The target is a DUF4252 domain-containing protein from Flavobacteriales, or possibly a single domain of it. Its binding site is a sheet of strands rich in methionine and other hydrophobic residues, bordered by helices and loops that carry charged side chains.

Target sequence: MKKLLCVFVLFAMTFNLQAQEPKTSEADQERKARTLELMGQKIEIDIDTSLFMEVTVNTYISESPRAVVMAMMVPDSYAVTKQRMNENTDPQFKISEKGETEMNGVNVLYMKGTSMAEGSTLDSEMYCMAIDDETCLMVIGMVEQNADAKYSEAIKKAINSVIKKK

The starting design is a helical minibinder of 68 residues: MSIFAIVAEMLELYKKAKKLSKEEAEKEYLKILDEIENSEDKSIFIDKDMADYLGFKIEKLFKKIKKQ

Predicted structure:
Amino acid sequence: MKKLLCVFVLFAMTFNLQAQEPKTSEADQERKARTLELMGQKIEIDIDTSLFMEVTVNTYISESPRAVVMAMMVPDSYAVTKQRMNENTDPQFKISEKGETEMNGVNVLYMKGTSMAEGSTLDSEMYCMAIDDETCLMVIGMVEQNADAKYSEAIKKAINSVIKKK
Amino acid sequence: MSIFAIVAEMLELYKKAKKLSKEEAEKEYLKILDEIENSEDKSIFIDKDMADYLGFKIEKLFKKIKKQ
């Protein structure tokens, strides 16, 4: 009786190896692992720590006024990122300007506009530069409208410290 | 949901979670993850892998605020 039960458990485990091959799950796990590897990479940011506090890796927040600076490596090429930017349809983000420009000797994608967050309008901007053929560096700045100019100046300085030849 | 909307949600979670109990803050965090997953406005700027990455950052933010 007890020995027969152990044999059934072993057979069930062996049988499961043949039941199904979750290939989409393996590809998803590889993409997720690559994304986490990129996310774990510290990005050097020159930001005024009297105004902003780092709350997670590469993410800096001010509570009052509401402001955010965030940088990340993304697992997409510059060309793919450009295509996605041109196809943006977020109804909660009012685009005022988008395109390409040169910053500090580097070609960048950029998008500017306004976002809404619980009773606040945030002046929002994103910049993206190529790191290699498969990876971009993205930096995002958001600040509550009518915040003291020192916050938008600090965001501008932080963005410029990230967007440079690598 | 655009990356700007997700980042705005991170900011609001940070502010709310500091004032809420751990249980209440967890409800807010899970609500944000559900919004990201179920957004019918599929921002072309945010694909599935990017959304997963930002969800992981939001989770780390919540855990950091409520561990201390």
């Amino acid at each position: 009786m007890k020995k027969l039960l152990c044999v059934f458990v072993l057979f069930a485990m062996t049988f499961n190896l043949q039941a199904q091959e979750p290939k989409t799950s393996e590809a998803d796990q590889e993409r997720k692992a690559r994304t986490l590897e990129l996310m774990g990479q510290k990005i050097e940011i020159d930001i005024d720590t009297s105004l902003f506090m780092e709350v997670t890796v590469n993410t800096y927040i001010s509570e009052s006024p509401r402001a955010v600076v965030m940088a990340m490596m993304v697992p997409d090429s510059y060309a793919v990122t450009k295509q996605r930017m041109n196809e943006n349809t977020d109804p909660q983000f009012k685009i005022s300007e988008k395109g390409e420009t040169e910053m500090n000797g580097v070609n960048v994608l950029y998008m500017k506009g306004t976002s809404m967050a619980e009773g606040s309008t945030l002046d929002s901007e994103m910049y993206c530069m190529a790191i290699d053929d498969e990876t971009c560096l993205m930096v995002i700045g958001m600040v509550e409208q009518n915040a003291d100019a020192k916050y938008s100046e600090a965001i501008k300085k932080a963005i410029n410290s990230v967007i440079k030849k690598k | 949901m655009s990356i700007f909307a997700i980042v705005a949600e991170m900011l609001e979670l940070y502010k709310k979670a500091k004032k809420l109990s751990k249980e209440e803050a967890e409800k807010e965090y899970l609500k944000i993850l559900d919004e990201i997953e179920n957004s019918e406005d599929k921002s072309i700027f945010i694909d599935k892998d990017m959304a997963d990455y930002l969800g992981f950052k939001i989770e780390k933010l919540f855990k950091k605020i409520k561990k201390q």

All the structures and binding effects here are computed predictions, and none has been measured. Each step edits the best design so far and is compared with it.

## Step 1: K18I

Does K18I enhance affinity, reduce it or leave it alone? It is predicted to reduce it greatly.

K18, on the binder's first helix, forms a salt bridge with the target's loop residue E63. Isoleucine cannot pair with that charge, which may explain the loss. However, the variant has no reliably modelled pose, so its contacts are unknown. The edit is dropped.

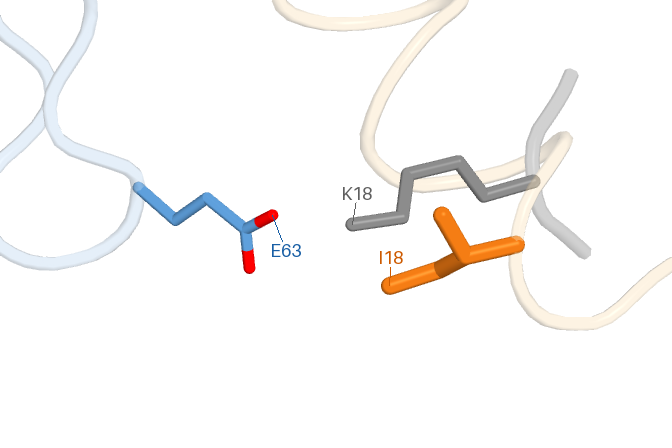
K18I near the target's E63, with the old side chain in gray, the new one in orange and target residues in blue. In every panel, a dashed line is a polar contact in that particular model; the text follows the consensus of the predictions, so the two can differ.

## Step 2: E12M

Is E12M harmful or helpful? Helpful, according to the prediction.

E12, also on the first helix, makes a salt bridge with the target's R66 but sits close to the like charge of its E118. Methionine still lies against both and also reaches the target's A117 and L122. Extra hydrophobic contact and relief from repulsion probably outweigh the lost bridge. E12M is carried forward.

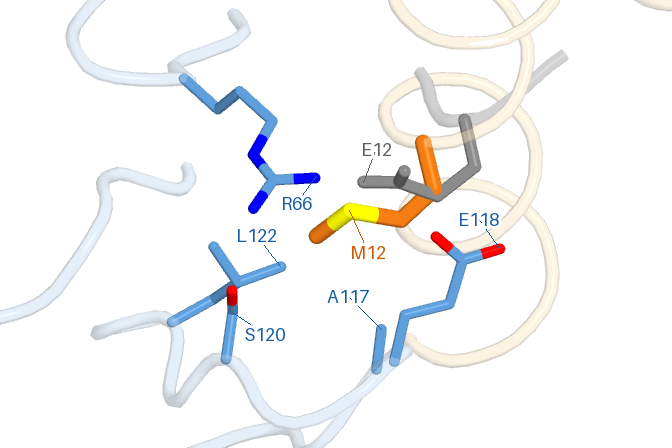
E12M with the target's R66, A117, E118 and L122.

## Step 3: F4Y+K57R

Does the F4Y+K57R variant gain or lose affinity? It loses predicted affinity.

The binder's F4 nestles among the target's F93, M111, M126 and M142. Tyrosine keeps these neighbors but brings a hydroxyl into greasy surroundings. On the third helix, K57 hydrogen-bonds to the target's T59 and the backbone of its V57, and arginine trades those bonds for one to T56. Either edit could be responsible, and neither is kept.

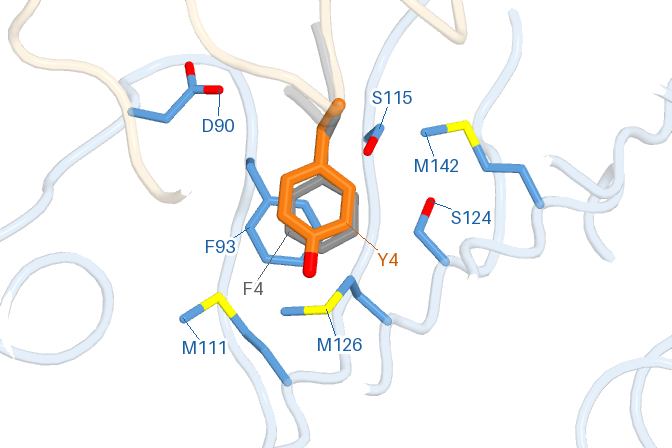
F4Y among the target's F93, M111, S124, M126 and M142.

## Step 4: K18E

What does K18E do to binding? It sharply weakens the modelled binding.

The salt bridge from the binder's K18 to the target's E63 gives way to negative charges side by side. Since isoleucine also fares badly here, the positive charge itself appears to matter. Lysine stays.

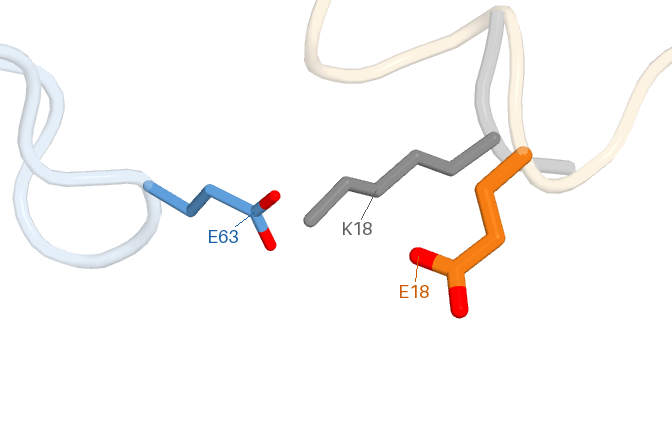
K18E beside the target's E63.

## Step 5: I3F+Y53N

What consequence does I3F+Y53N have for binding? Binding is expected to become much weaker.

I3, early in the binder's first helix, rests on the target's M72 and I140, whereas phenylalanine retains only I140. On the third helix, asparagine still meets the target's M39 as Y53 does, but offers far less nonpolar surface. The whole binder also shifts, so the blame is hard to place. Both edits are discarded.

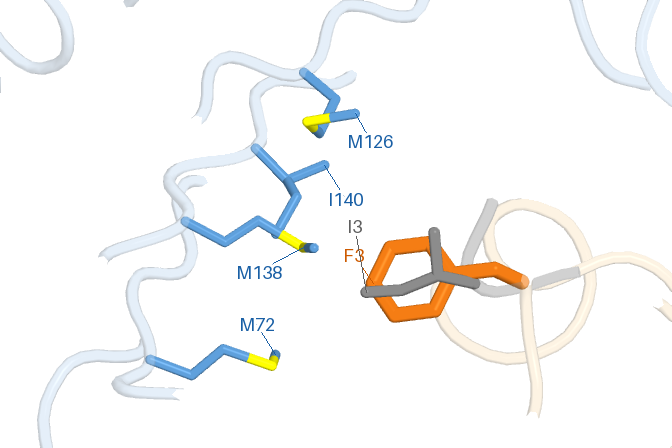
I3F with the target's M72, M126, M138 and I140.

## Step 6: S2P+Y53H

If S2P+Y53H were made, would binding suffer? Yes, it is predicted to suffer badly.

S2, near the binder's N-terminus, hydrogen-bonds to the target's D90. Proline stays close but has neither a hydroxyl nor a backbone NH to donate. Histidine at binder position 53 keeps contact with the target's M39, though it is smaller and more polar than tyrosine. The effects cannot be separated, and the pair is dropped.

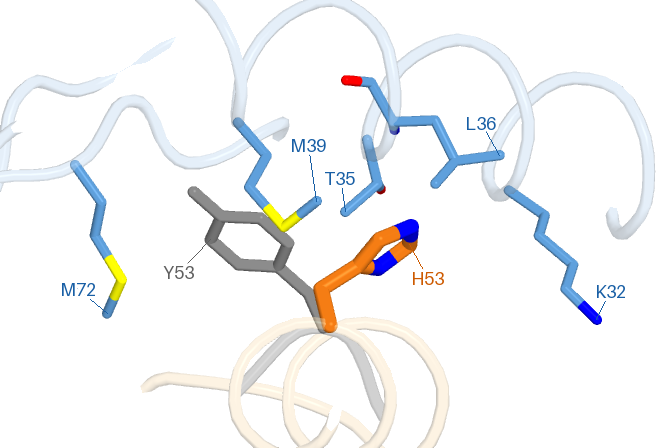
Y53H with the target's K32, T35, L36, M39 and M72.

## Step 7: I44R

Is the effect of I44R on affinity enhancing, neutral or detrimental? It is computed to be detrimental.

I44, in the loop before the binder's third helix, leans on the target's M85, N88 and M111 and shares a backbone hydrogen bond with M85. Arginine gives all of this up and touches the target's E87 instead. A long, charged side chain seems a poor fit for this spot, and the edit is left behind.

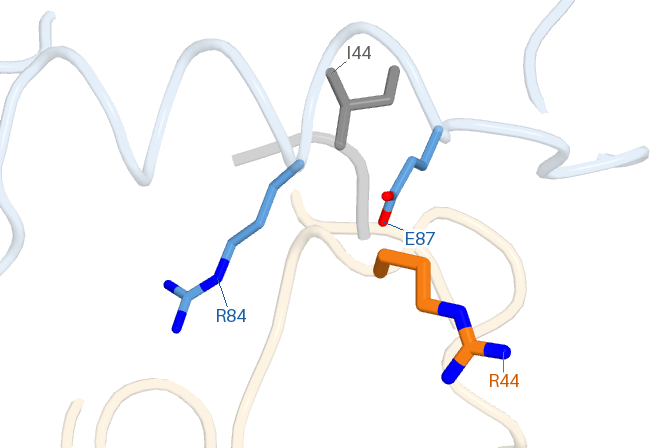
I44R near the target's R84 and E87, with the old binder laid onto the new pose.

## Step 8: K15I

Does K15I help or harm? It helps predicted binding.

K15, on the binder's first helix, hydrogen-bonds to the backbone of the target's E63 but places a positive charge near its R66. Isoleucine loses the bond while still fitting against both residues. Removing the repulsion plausibly more than pays for that loss. K15I joins E12M in the best design so far.

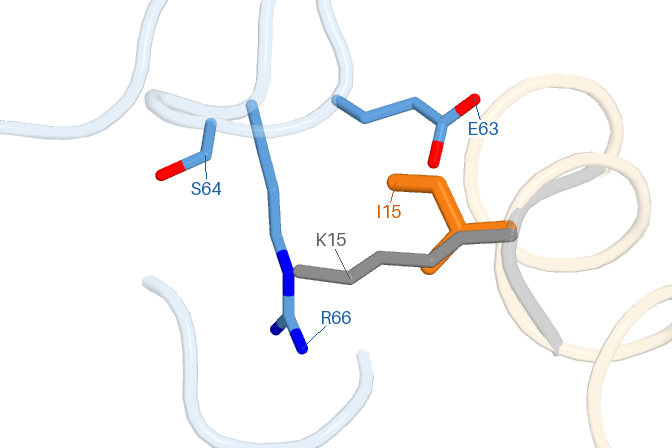
K15I with the target's E63, S64 and R66.

## Step 9: Y53R

Would the Y53R variant gain affinity or lose it? It is expected to lose affinity.

In the best design so far, the binder's Y53 covers the target's L36, M39 and G40 and hydrogen-bonds to the M39 backbone. Arginine keeps only the packing against M39. This mostly nonpolar patch seems to prefer tyrosine's broad ring, which also fits the earlier paired edits to asparagine and histidine. Tyrosine stays.

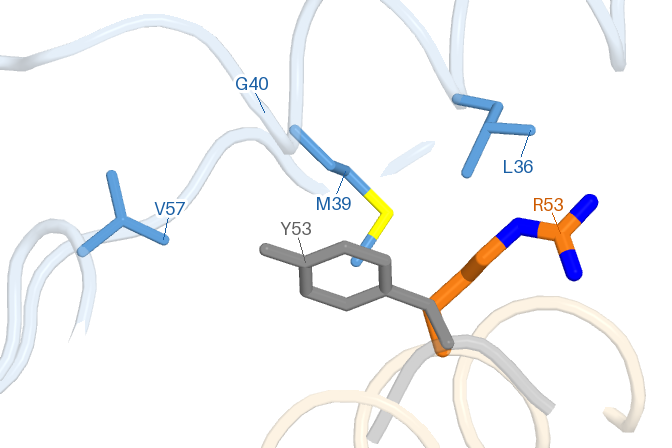
Y53R with the target's L36, M39, G40 and V57.

## Step 10: L30E

What does L30E do to binding? Nothing notable, as predicted binding holds steady.

Position 30 lies on the binder's second helix, where neither leucine nor glutamate makes lasting contact with the target. That probably explains why so large a chemical change matters so little. The edit is not adopted.

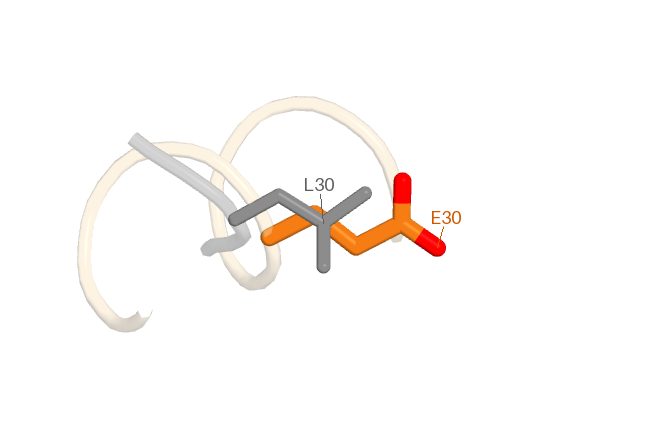
L30E, with no target residue close enough to be drawn.

## Step 11: M50V

What follows for binding from M50V? Modelled binding is essentially unchanged.

M50, on the binder's third helix, touches the target's T35, M39, V74 and P75. The shorter valine lets go of T35 but keeps the hydrophobic partners, which appears to be enough. With nothing gained, methionine remains.

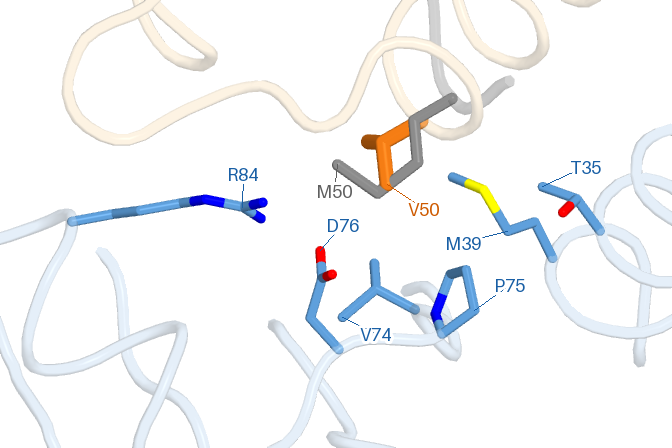
M50V with the target's T35, M39, V74 and P75.

## Step 12: K18E

Would binding suffer from K18E now that K15I is in place? Yes, the prediction is that it would.

Glutamate again replaces the binder's salt bridge to the target's E63 with a like-charge encounter. The loss is less severe than in step 4 but still clear, so K18 is retained.

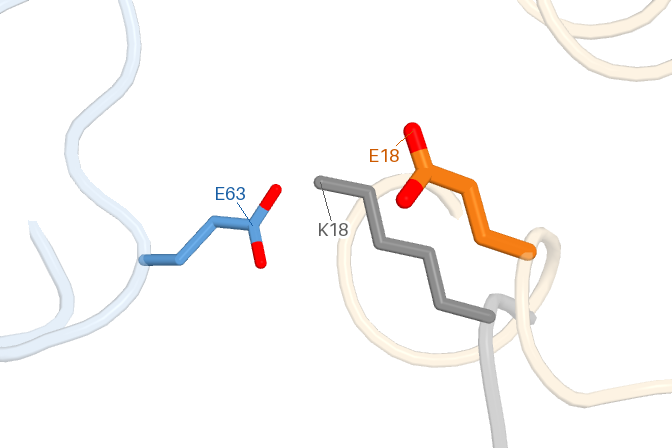
K18E next to the target's E63.

## Step 13: D49E

How does D49E affect affinity: for better, for worse or not at all? For worse, by the computation.

D49, near the start of the binder's third helix, forms a salt bridge with the target's R31 and rests against its K32 and T35. The longer glutamate bridges to R34 instead and brushes R31, leaving K32 and T35. The charge is the same, so the extra length is the likely problem. The edit is dropped.

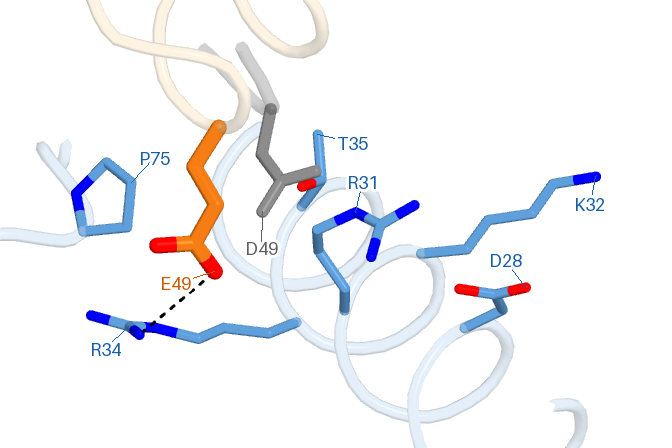
D49E with the target's R31, K32, R34 and T35.

## Step 14: I44P+D49N

Is I44P+D49N harmful or helpful? Helpful, as modelled.

In the binder's loop, I44 now touches the target's N88 and T89. Proline keeps T89 and may stiffen the loop. At position 49, asparagine gives up the salt bridge to the target's R31 but hydrogen-bonds to its D76 and the backbone of its P75. A neutral amide can donate such bonds where aspartate cannot. Meanwhile the binder's D52 takes over the pairing with R31.

Neither edit is tested alone, so the gain belongs to the pair. Both are carried forward.

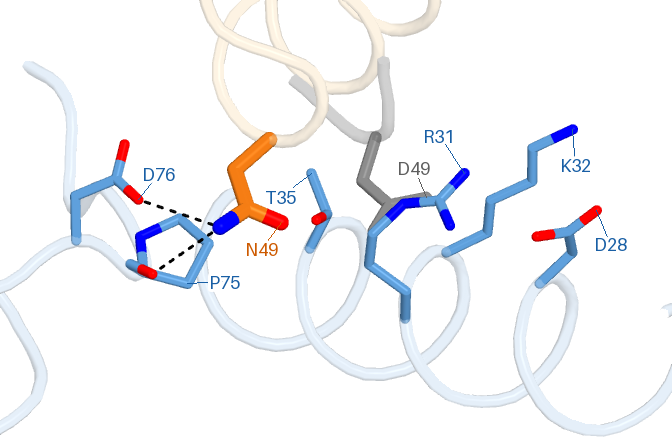
D49N with the target's R31, K32, T35, P75 and D76.

## Step 15: F56N

Does the F56N variant gain or lose affinity? It is predicted to lose it.

F56, on the binder's third helix, spreads its ring across K32, T35, L36 and M39 of a target helix. The small, polar asparagine has no consistent contact with the target. Losing that hydrophobic cover is the likely cause, and phenylalanine stays.

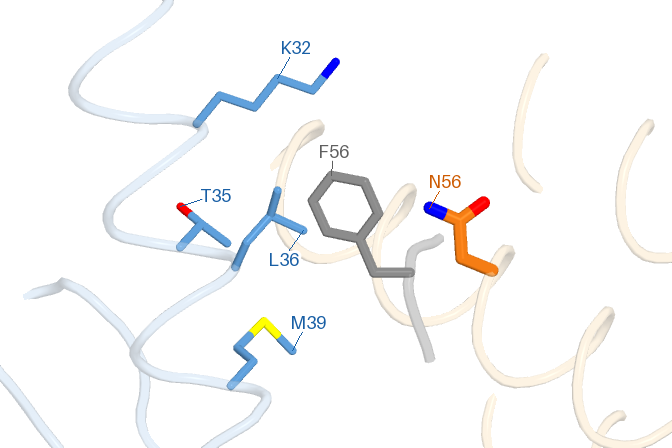
F56N with the target's K32, T35, L36 and M39.

## Step 16: E26L+K48E

What does E26L+K48E do to binding? It weakens the computed binding.

Position 26, on the binder's second helix, makes no steady contact with the target as either residue. K48, on the third helix, lies against the target's R31. Glutamate there gains a salt bridge with R31 but also approaches the target's negative D28. These mixed changes do not clearly explain the loss, and the pair is dropped.

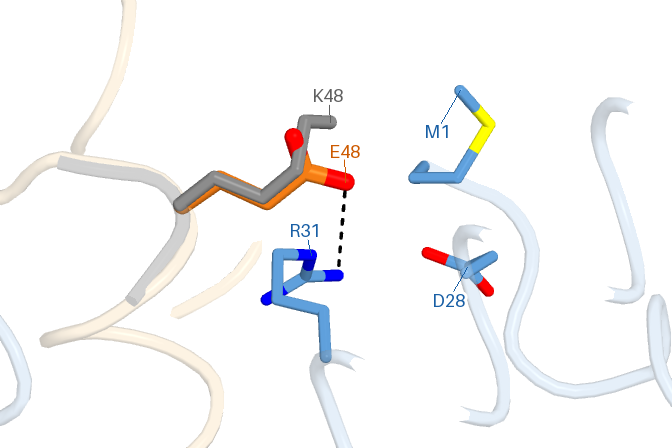
K48E with the target's M1, D28 and R31.

## Step 17: K48E

What consequence does K48E have on its own? Hardly any, since predicted binding stays about the same.

The binder's E48 again pairs with the target's R31, this time without nearing D28. The bridge may add little because the binder's D52 already serves R31. The previous loss therefore seems to come from E26L or from the combination. K48E is not kept.

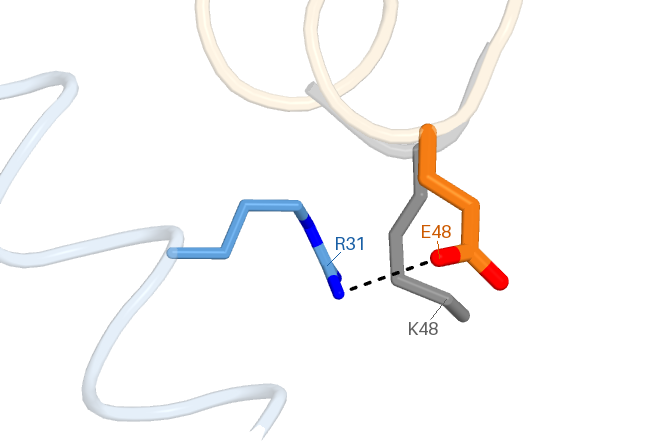
K48E beside the target's R31.

## The final design

The best design overall carries E12M+K15I+I44P+D49N. It is predicted to bind far better than the start, and its interface is modelled with confidence.

Final sequence: MSIFAIVAEMLMLYIKAKKLSKEEAEKEYLKILDEIENSEDKSPFIDKNMADYLGFKIEKLFKKIKKQ

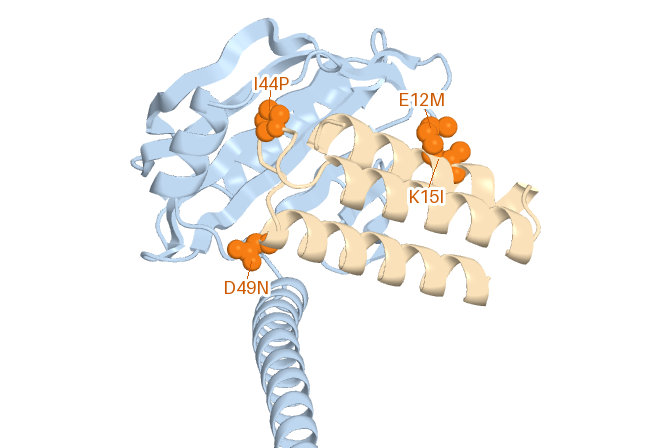
The final complex, with the target in pale blue, the binder in pale orange and the side chains that differ from the start as orange spheres.

## What this target wants

The predictions favor a hydrophobic center. The binder's I3, F4, V7, L11 and Y14 cover the target's sheet, and F45 in the loop meets the target's M85, M111 and M126, though none of these is edited alone. The evidence is more direct for the binder's aromatic Y53 and F56, which lie against the target helix bearing L36 and M39. Binder position 50 accepts either methionine or valine.

At the rim, the predictions favor nonpolar side chains at binder positions 12 and 15, where the original charges sit near like charges on the target's E118 and R66. They also favor lysine at position 18, opposite the target's E63. Proline at binder position 44 and asparagine at 49 do well together, with the amide bonding to the target's P75 and D76.

The edits to avoid, by these predictions, are those that remove or reverse the binder's charge at 18, swap the rings at 53 or 56 for polar side chains, or put arginine at 44 or glutamate at 49. An added salt bridge is no guarantee of stronger modelled binding, and some of the gains come with giving one up.